Target, a bacterial OmpR/PhoB-type domain-containing protein: MTKQEIKLLKYFVENEGRVIPRSELLEKIWGLPGHINTRAPDQFIRRLRKTFEPDPAQPKYFLTIRDAGYRFVSDTETS

Starting binder, an 89-residue minibinder: QSISEEEIERALDELERASPRGRRMVLRYVIEFLKAPSPAEPFSAMKELLRQNPKLARIFFVLVFDFRDEGDEEYEAEFEEFERLIEAA

Predicted complex (target, then binder):
Amino acid sequence: MTKQEIKLLKYFVENEGRVIPRSELLEKIWGLPGHINTRAPDQFIRRLRKTFEPDPAQPKYFLTIRDAGYRFVSDTETS
Amino acid sequence: QSISEEEIERALDELERASPRGRRMVLRYVIEFLKAPSPAEPFSAMKELLRQNPKLARIFFVLVFDFRDEGDEEYEAEFEEFERLIEAA
């Protein structure tokens, strides 16, 4: 489980800027058919936000793109 | 030689309790590690982090340990050295 969260982080960093559909995450990270009804991707995104976002309720790095999926960006104004 | 699931979970929990600045710093180092074409520069930066903030450096090490390419001698040597430095600190 925790190693899968790290695998997810790596996948997002490698695909920075691209909107990744939830079905793609299921296939790539969990090896599941993309239509499977599970909250696992959403739960992992929530954990990444708790771990890395300055404010998990207002994410700057792990973004939800409504009706499309999730997107990672690293070039926000941080310092 | 390996990082247990319990160690990873402990590192993530510790990072969740860190300051917002500390969390951003660790994320920046992870991103630089994953995007670097070779391990030399990221490991040099991580050794500097170890001097400045040993707790964050230990968390960082735990998070990136499974990203190493086990067949790559350069990565393995750098990981072994960093592990020794963390244990000594």
């Amino acid at each position: 489980m925790t190693k899968q969260e790290i695998k997810l982080l790596k996948y997002f960093v490698e695909n920075e800027g691209r909107v990744i559909p939830r079905s793609e995450l299921l296939e790539k990270i969990w090896g599941l058919p993309g239509h499977i009804n599970t909250r696992a991707p959403d739960q992992f995104i929530r954990r990444l936000r708790k771990t890395f976002e300055p404010d998990p309720a207002q994410p700057k790095y792990f973004l939800t793109i409504r009706d499309a999926g999730y997107r990672f960006v690293s070039d926000t104004e941080t310092s | 030689q390996s990082i247990s699931e319990e160690e990873i979970e402990r590192a993530l929990d510790e990072l969740e309790r860190a300051s917002p600045r500390g969390r951003r710093m660790v994320l920046r180092y992870v991103i630089e590690f994953l995007k670097a074409p070779s391990p030399a520069e990221p490991f040099s930066a991580m050794k500097e982090l170890l001097r400045q903030n040993p707790k964050l450096a230990r968390i960082f090490f735990v998070l990136v340990f499974d990203f190493r390419d086990e067949g790559d001698e350069e990565y393995e040597a750098e990981f072994e050295e960093f592990e020794r430095l963390i244990e000594a600190a």

The site on the target combines a hydrophobic surface (Ile6, Leu9, Val13, Phe52, Tyr61 and Phe72) with polar and charged residues such as Thr2, Lys3, Lys10, Glu16, Arg47, Lys50 and Thr51. The binder meets it mainly with helices 1 and 2, assisted by helix 4 and the following loop. Every structure and effect described here comes from a computational prediction, not a measurement. Each candidate carries replacements in the binder and is compared with the template, the best design up to that point.

Relative to the starting template, L15M/E16M makes the predicted interaction much weaker. In helix 1, binder Leu15 rests against target Thr51 and Phe52, while binder Glu16 forms a salt bridge with target Arg47 and touches Lys50 and Thr51. The methionines remove a branched shape and a charge, and either loss could matter. The model cannot place this candidate reliably, so its contacts are unknown.

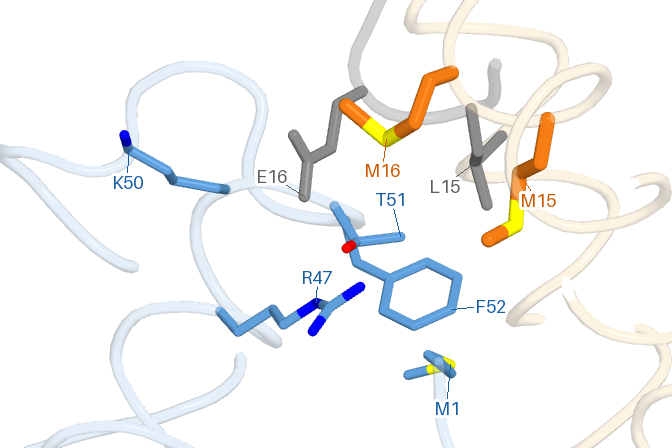
L15M/E16M beside target Arg47, Lys50, Thr51 and Phe52, with old side chains in gray, new ones in orange and target residues in blue. Each close-up shows one of several predicted models, with close polar atoms joined by dashes; some don't hold up in repeat predictions, and the text doesn't count them.

From what the model says, L15S/V30I likely diminishes binding sharply. Serine is too small and polar to cover target Phe52 as binder Leu15 does, and isoleucine adds bulk in helix 2, where binder Val30 only grazes target Leu9. Lost hydrophobic cover is a plausible cause, but no dependable binding arrangement emerges to support it.

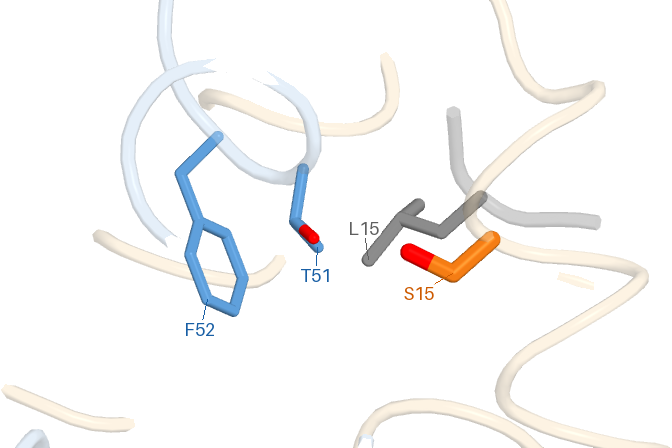
L15S beside target Thr51 and Phe52.

With L15H/L63M, the computed outcome is a steep decline in binding. Binder Leu15 and Leu63, the latter in helix 4, both lie against target Phe52. A polar ring and a flexible methionine may suit that aromatic residue less well than the leucines, though the candidate's position on the target is again uncertain.

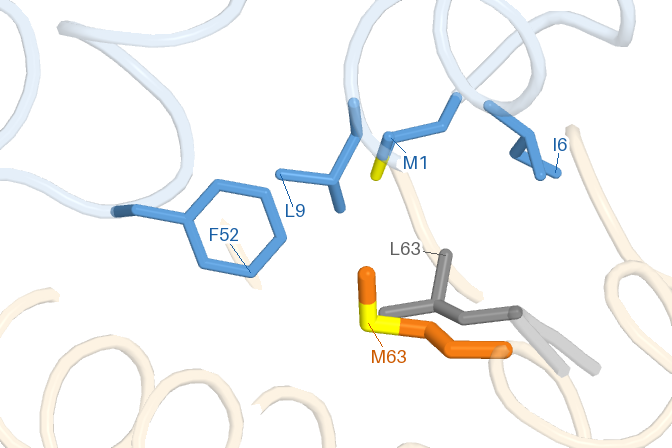
L63M beside target Ile6, Leu9 and Phe52.

The E5K/L27K variant shows greatly reduced predicted binding. Binder Glu5, in helix 1, hydrogen bonds to target Thr2 and lies against Lys3, while binder Leu27, in helix 2, covers target Phe52 and Tyr61. No reliable complex forms in the model. One new lysine would face a like charge and the other would bring a charge onto an aromatic patch, so both are suspect.

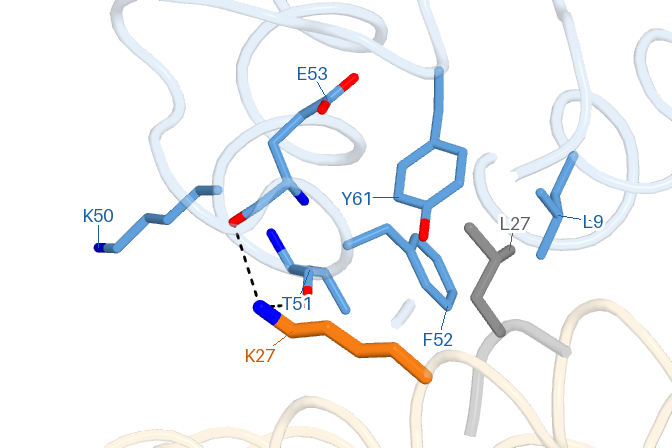
L27K near target Leu9, Phe52 and Tyr61.

For predicted binding, L34V is beneficial. Binder Leu34, in helix 2, touches target Lys10 and Val13, and valine keeps these contacts while adding Glu14. Binder Val30 also settles onto target Leu9, although binder Pro20 loses its packing with target Pro54 and binder Arg23 its packing with target Thr51 and Phe52. The shorter side chain may let this part of the helix sit closer. This candidate becomes the template.

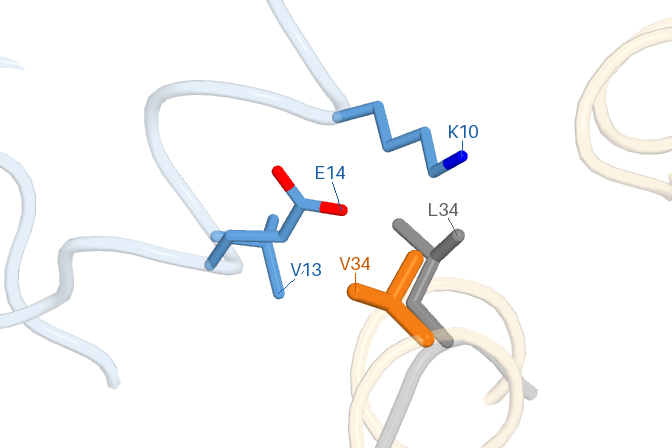
L34V beside target Lys10, Val13 and Glu14.

Against the new template, L27V/K35D makes the modelled interaction much weaker, leaving no trustworthy placement. Valine shortens the reach of binder position 27 toward target Phe52 and Tyr61. Further along helix 2, binder Lys35 touches target Val13 and forms a salt bridge with target Glu16, which aspartate would be expected to repel. Either change could explain the loss.

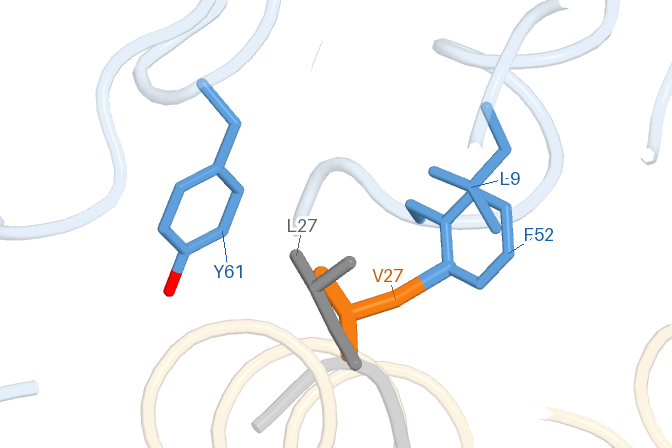
L27V near target Leu9, Phe52 and Tyr61.

According to the model, I8A/F67G likely diminishes binding. Binder Ile8, in helix 1, contacts target Thr2, Lys3 and Ile6, but alanine reaches only Thr2. In the loop, binder Phe67 covers target Ile6 and Lys10, whereas glycine merely brushes Lys10. Binder Glu5 also loses a hydrogen bond to target Thr2. New contacts, from binder Leu63 to target Ile6 and from the binder Val64 backbone to target Lys10, apparently do not make up for the missing bulk.

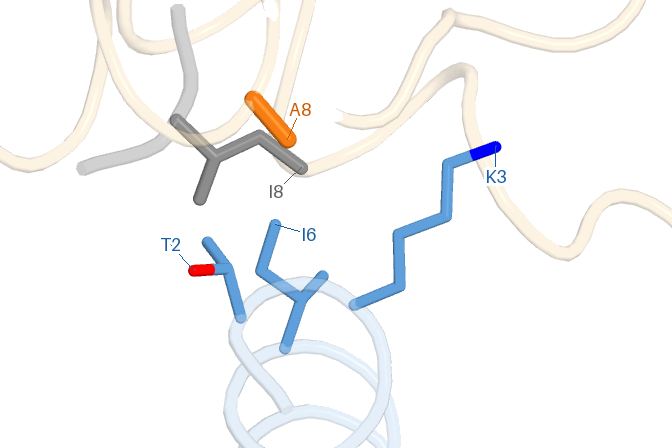
I8A beside target Thr2, Lys3 and Ile6.

With E16A, the computed outcome is essentially no change. In this template, binder Glu16 forms a salt bridge with target Lys50, while alanine makes only glancing contact with Lys50 and Thr51. That bridge therefore seems dispensable, perhaps because water competes well for such charges. The template stays as it is.

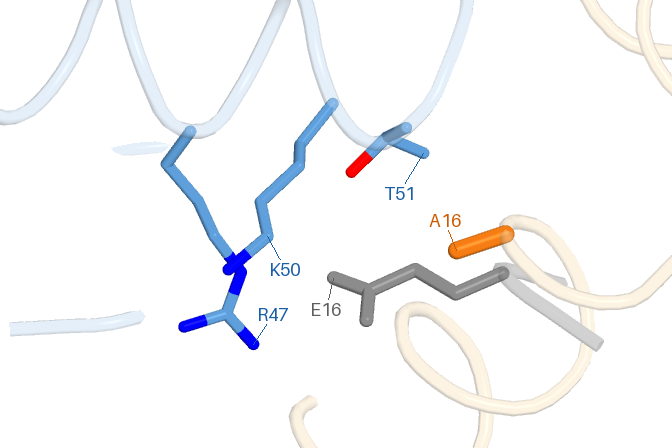
E16A near target Arg47, Lys50 and Thr51.

The E16Y/F67Q variant shows greatly reduced predicted binding. Binder Tyr16 gives up the bridge to target Lys50 and hardly reaches Thr51. Binder Gln67 still touches target Ile6 and Lys10 and adds Lys7, but offers an amide in place of an aromatic ring. Hydrogen bonds from binder Ile3 and Glu5 to target Lys3 and Thr2, respectively, disappear. Since E16A tolerates losing the bridge, the missing ring or tyrosine's bulk is the likelier cause.

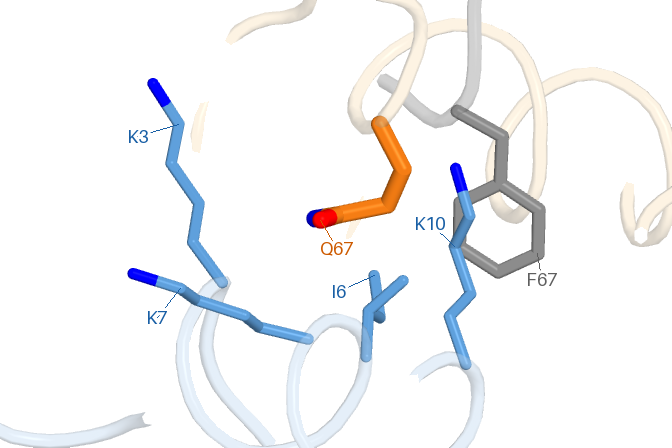
F67Q beside target Lys3, Ile6, Lys7 and Lys10.

For predicted binding, E9Q/L27I is very harmful, and the model finds no convincing complex. Binder Glu9, in helix 1, only skims target Thr2 in this template. Isoleucine at binder position 27 keeps leucine's size and hydrophobicity but branches nearer the backbone, which may spoil the fit against target Phe52 and Tyr61.

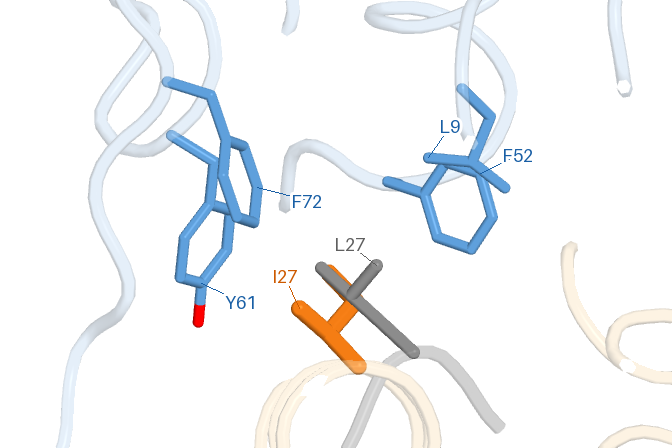
L27I near target Leu9, Phe52, Tyr61 and Phe72.

Compared with the template, D13T/L27I makes the modelled interaction much weaker, also without a reliable placement. Binder Asp13, in helix 1, has no lasting target contact here. L27I now accompanies a large loss with different partners, each marginal at the interface. This points to the shape of binder Leu27 as important, although no candidate changes it alone.

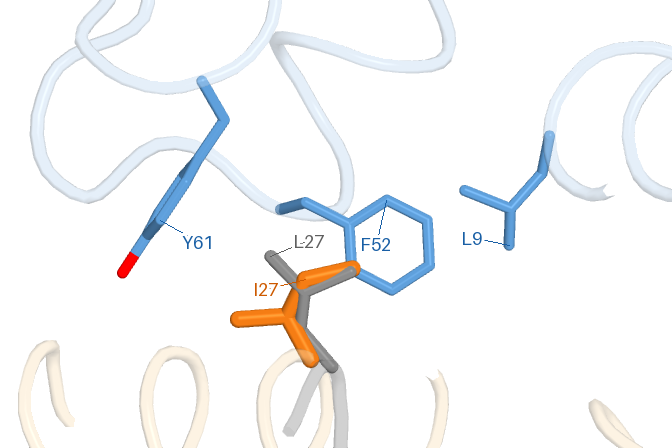
L27I near target Leu9, Phe52 and Tyr61.

The model indicates that E9Q/L12E likely diminishes binding. Binder Gln9 makes no stable contact. In helix 1, binder Leu12 lightly touches target Glu5, Ile6 and Thr51, whereas glutamate hydrogen bonds to the target Met1 backbone and sits close to the like charge of target Glu5. Binder Arg24 gains a salt bridge with target Glu77, but binder Ile3 and Glu5 lose their hydrogen bonds to the target. Repulsion may be displacing this end of the helix.

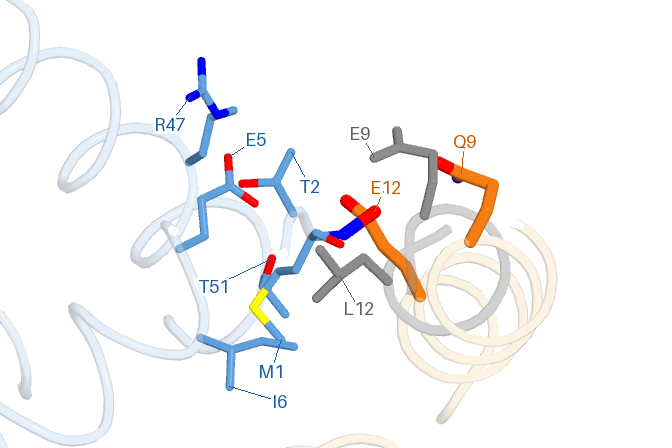
E9Q/L12E near target Met1, Thr2, Glu5, Ile6, Arg47 and Thr51.

With R23K/I31V, both in helix 2, the computed outcome is an improvement. Binder Arg23 hydrogen bonds to the backbone of target Thr51, while lysine bonds to the backbones of Lys50 and Thr51 and lies against Phe52. Binder Val31 keeps isoleucine's contacts with target Val13 and Phe72 and adds Ser74. Binder Leu27 now reaches target Phe72 and binder Pro20 regains target Pro54, though the binder Ile3 backbone loses its bond to target Lys3. The smaller side chains may seat the helix more snugly, but their contributions cannot be separated. Both enter the template.

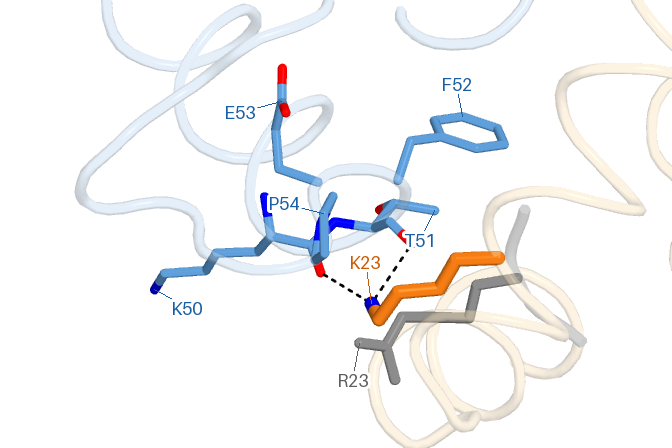
R23K beside target Lys50, Thr51, Phe52, Glu53 and Pro54.

The E5P/L15F variant shows reduced predicted binding. Binder Pro5 loses glutamate's hydrogen bond to target Thr2 and its contact with Lys3, while binder Phe15 still rests on target Thr51 and Phe52. Binder Lys23 and Leu63 gain contacts with target Glu53 and Phe52, respectively, but binder Ile8 and Glu9 come away from target Thr2, and Ile8 from Ile6. The start of helix 1 seems to loosen, through either the proline or a shift caused by the larger ring.

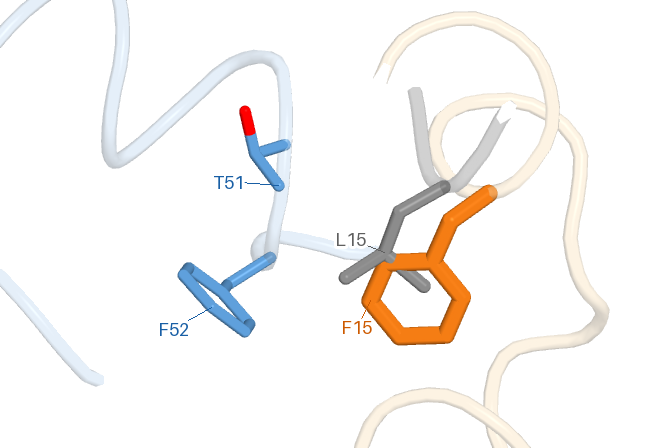
L15F beside target Thr51 and Phe52.

For predicted binding, F60I/F65E is beneficial. Neither of these helix 4 phenylalanines contacts the target steadily, nor does the new Ile60, and binder Glu65 only grazes target Lys3. Binder Leu12 and Val31 even lose contact with target Arg47 and Ser74, respectively. The contacts do not explain the gain, which might reflect long-range attraction to the lysine or altered packing within the binder. The pair is carried into the template.

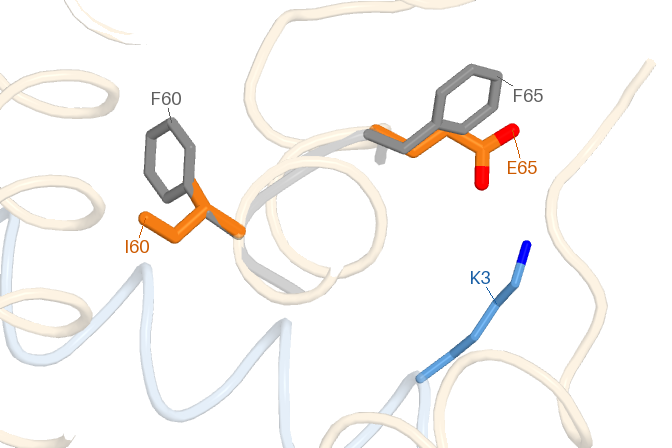
F60I/F65E with target Lys3.

Relative to this template, P20A/R28Q makes the predicted interaction neither stronger nor weaker. Both sit in helix 2. Binder Ala20 touches target Pro54 as the proline does, and binder Gln28 gives up only arginine's faint contact with target Glu77. Little changes at the interface, and neither replacement is kept.

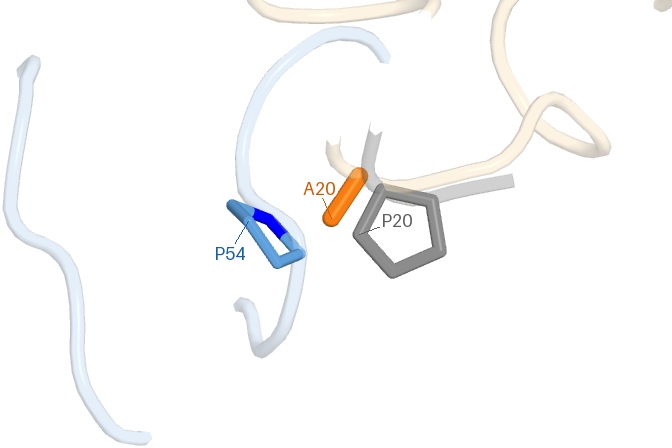
P20A beside target Pro54.

From what the model says, E9W/D66E likely has no effect on binding. Binder Glu9 here touches target Thr2 and forms a salt bridge with Arg47, and tryptophan keeps only the Thr2 contact. In the loop, binder Asp66 forms a salt bridge with target Lys3, whereas glutamate simply packs against Lys3 and Ile6. The bridges may be worth little, or the new packing may offset their loss. The template is unchanged.

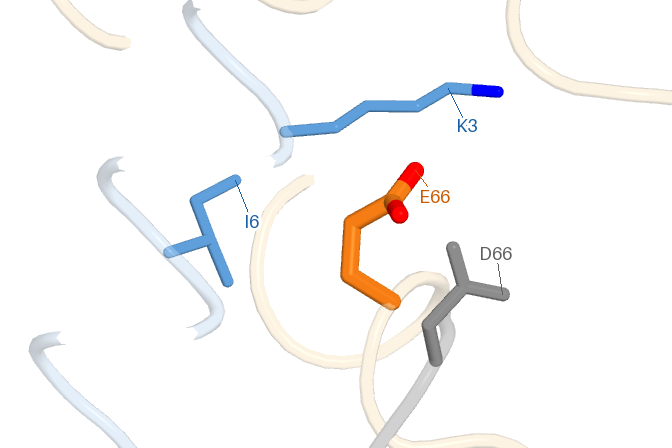
D66E beside target Lys3 and Ile6.

With F43L/K55E, the computed outcome is a decline. Binder positions 43, in helix 3, and 55, in helix 4, have no persistent target contact before or after. Binder Glu5 loses its hydrogen bond to target Thr2 as binder Glu9 gains one, and binder Glu9 and Leu12 stop packing against that threonine. The cause is unclear and may lie in how the binder's fold supports helix 1.

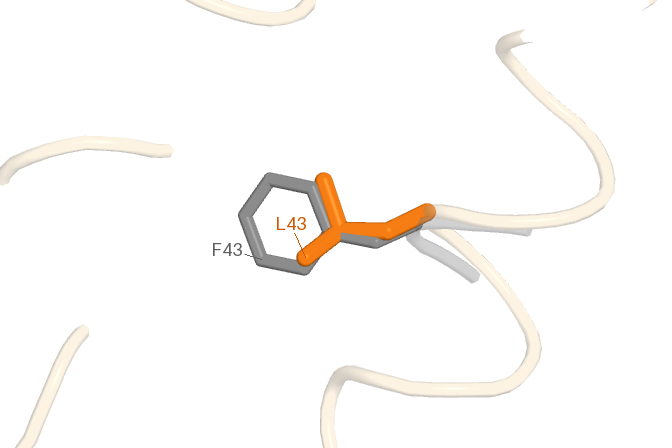
F43L, with no target residue near enough to be drawn.

The best design overall is R23K/I31V/L34V/F60I/F65E, with a confidently modelled interface and predicted binding far better than that of the starting binder.

Final binder: QSISEEEIERALDELERASPRGKRMVLRYVVEFVKAPSPAEPFSAMKELLRQNPKLARIIFVLVEDFRDEGDEEYEAEFEEFERLIEAA

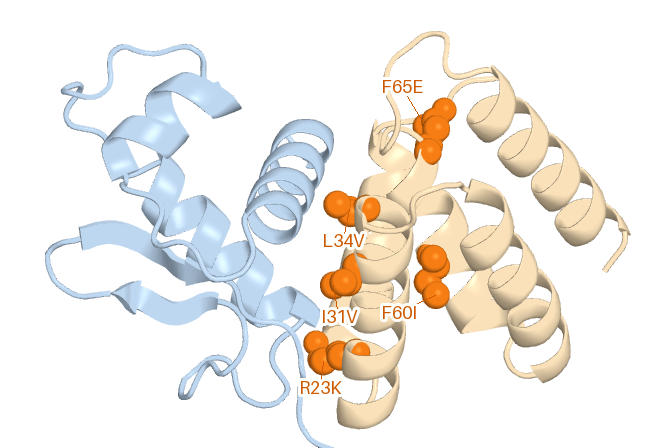
The whole final complex, with the target in pale blue, the binder in pale orange and side chains that differ from the start as orange spheres.

The predictions favor a binder that covers the target's hydrophobic surface with closely fitted side chains. They favor leucine at binder position 15, against target Thr51 and Phe52, and at position 27, against target Phe52, Tyr61 and Phe72. Every candidate that replaces either fares worse, although each also carries another change. Compact valine is preferred at binder position 34, beside target Val13 and Glu14. Valine at 31 is favored together with lysine at 23, which bonds to the target backbone at Lys50 and Thr51, and the Ile60/Glu65 pair helps for reasons that remain uncertain.

At the other end of the site, the predictions favor keeping binder Ile8 and Phe67 as hydrophobic cover for target Ile6, and binder Glu5 as a hydrogen-bond partner for target Thr2. The salt bridge from binder Glu16 appears optional, and binder positions 9, 20, 28 and 66 tolerate some change. The likely things to avoid are charged, shorter or differently branched residues at binder position 27, acids facing target Glu5 or Glu16, and loss of hydrophobic bulk around target Ile6 and Phe52.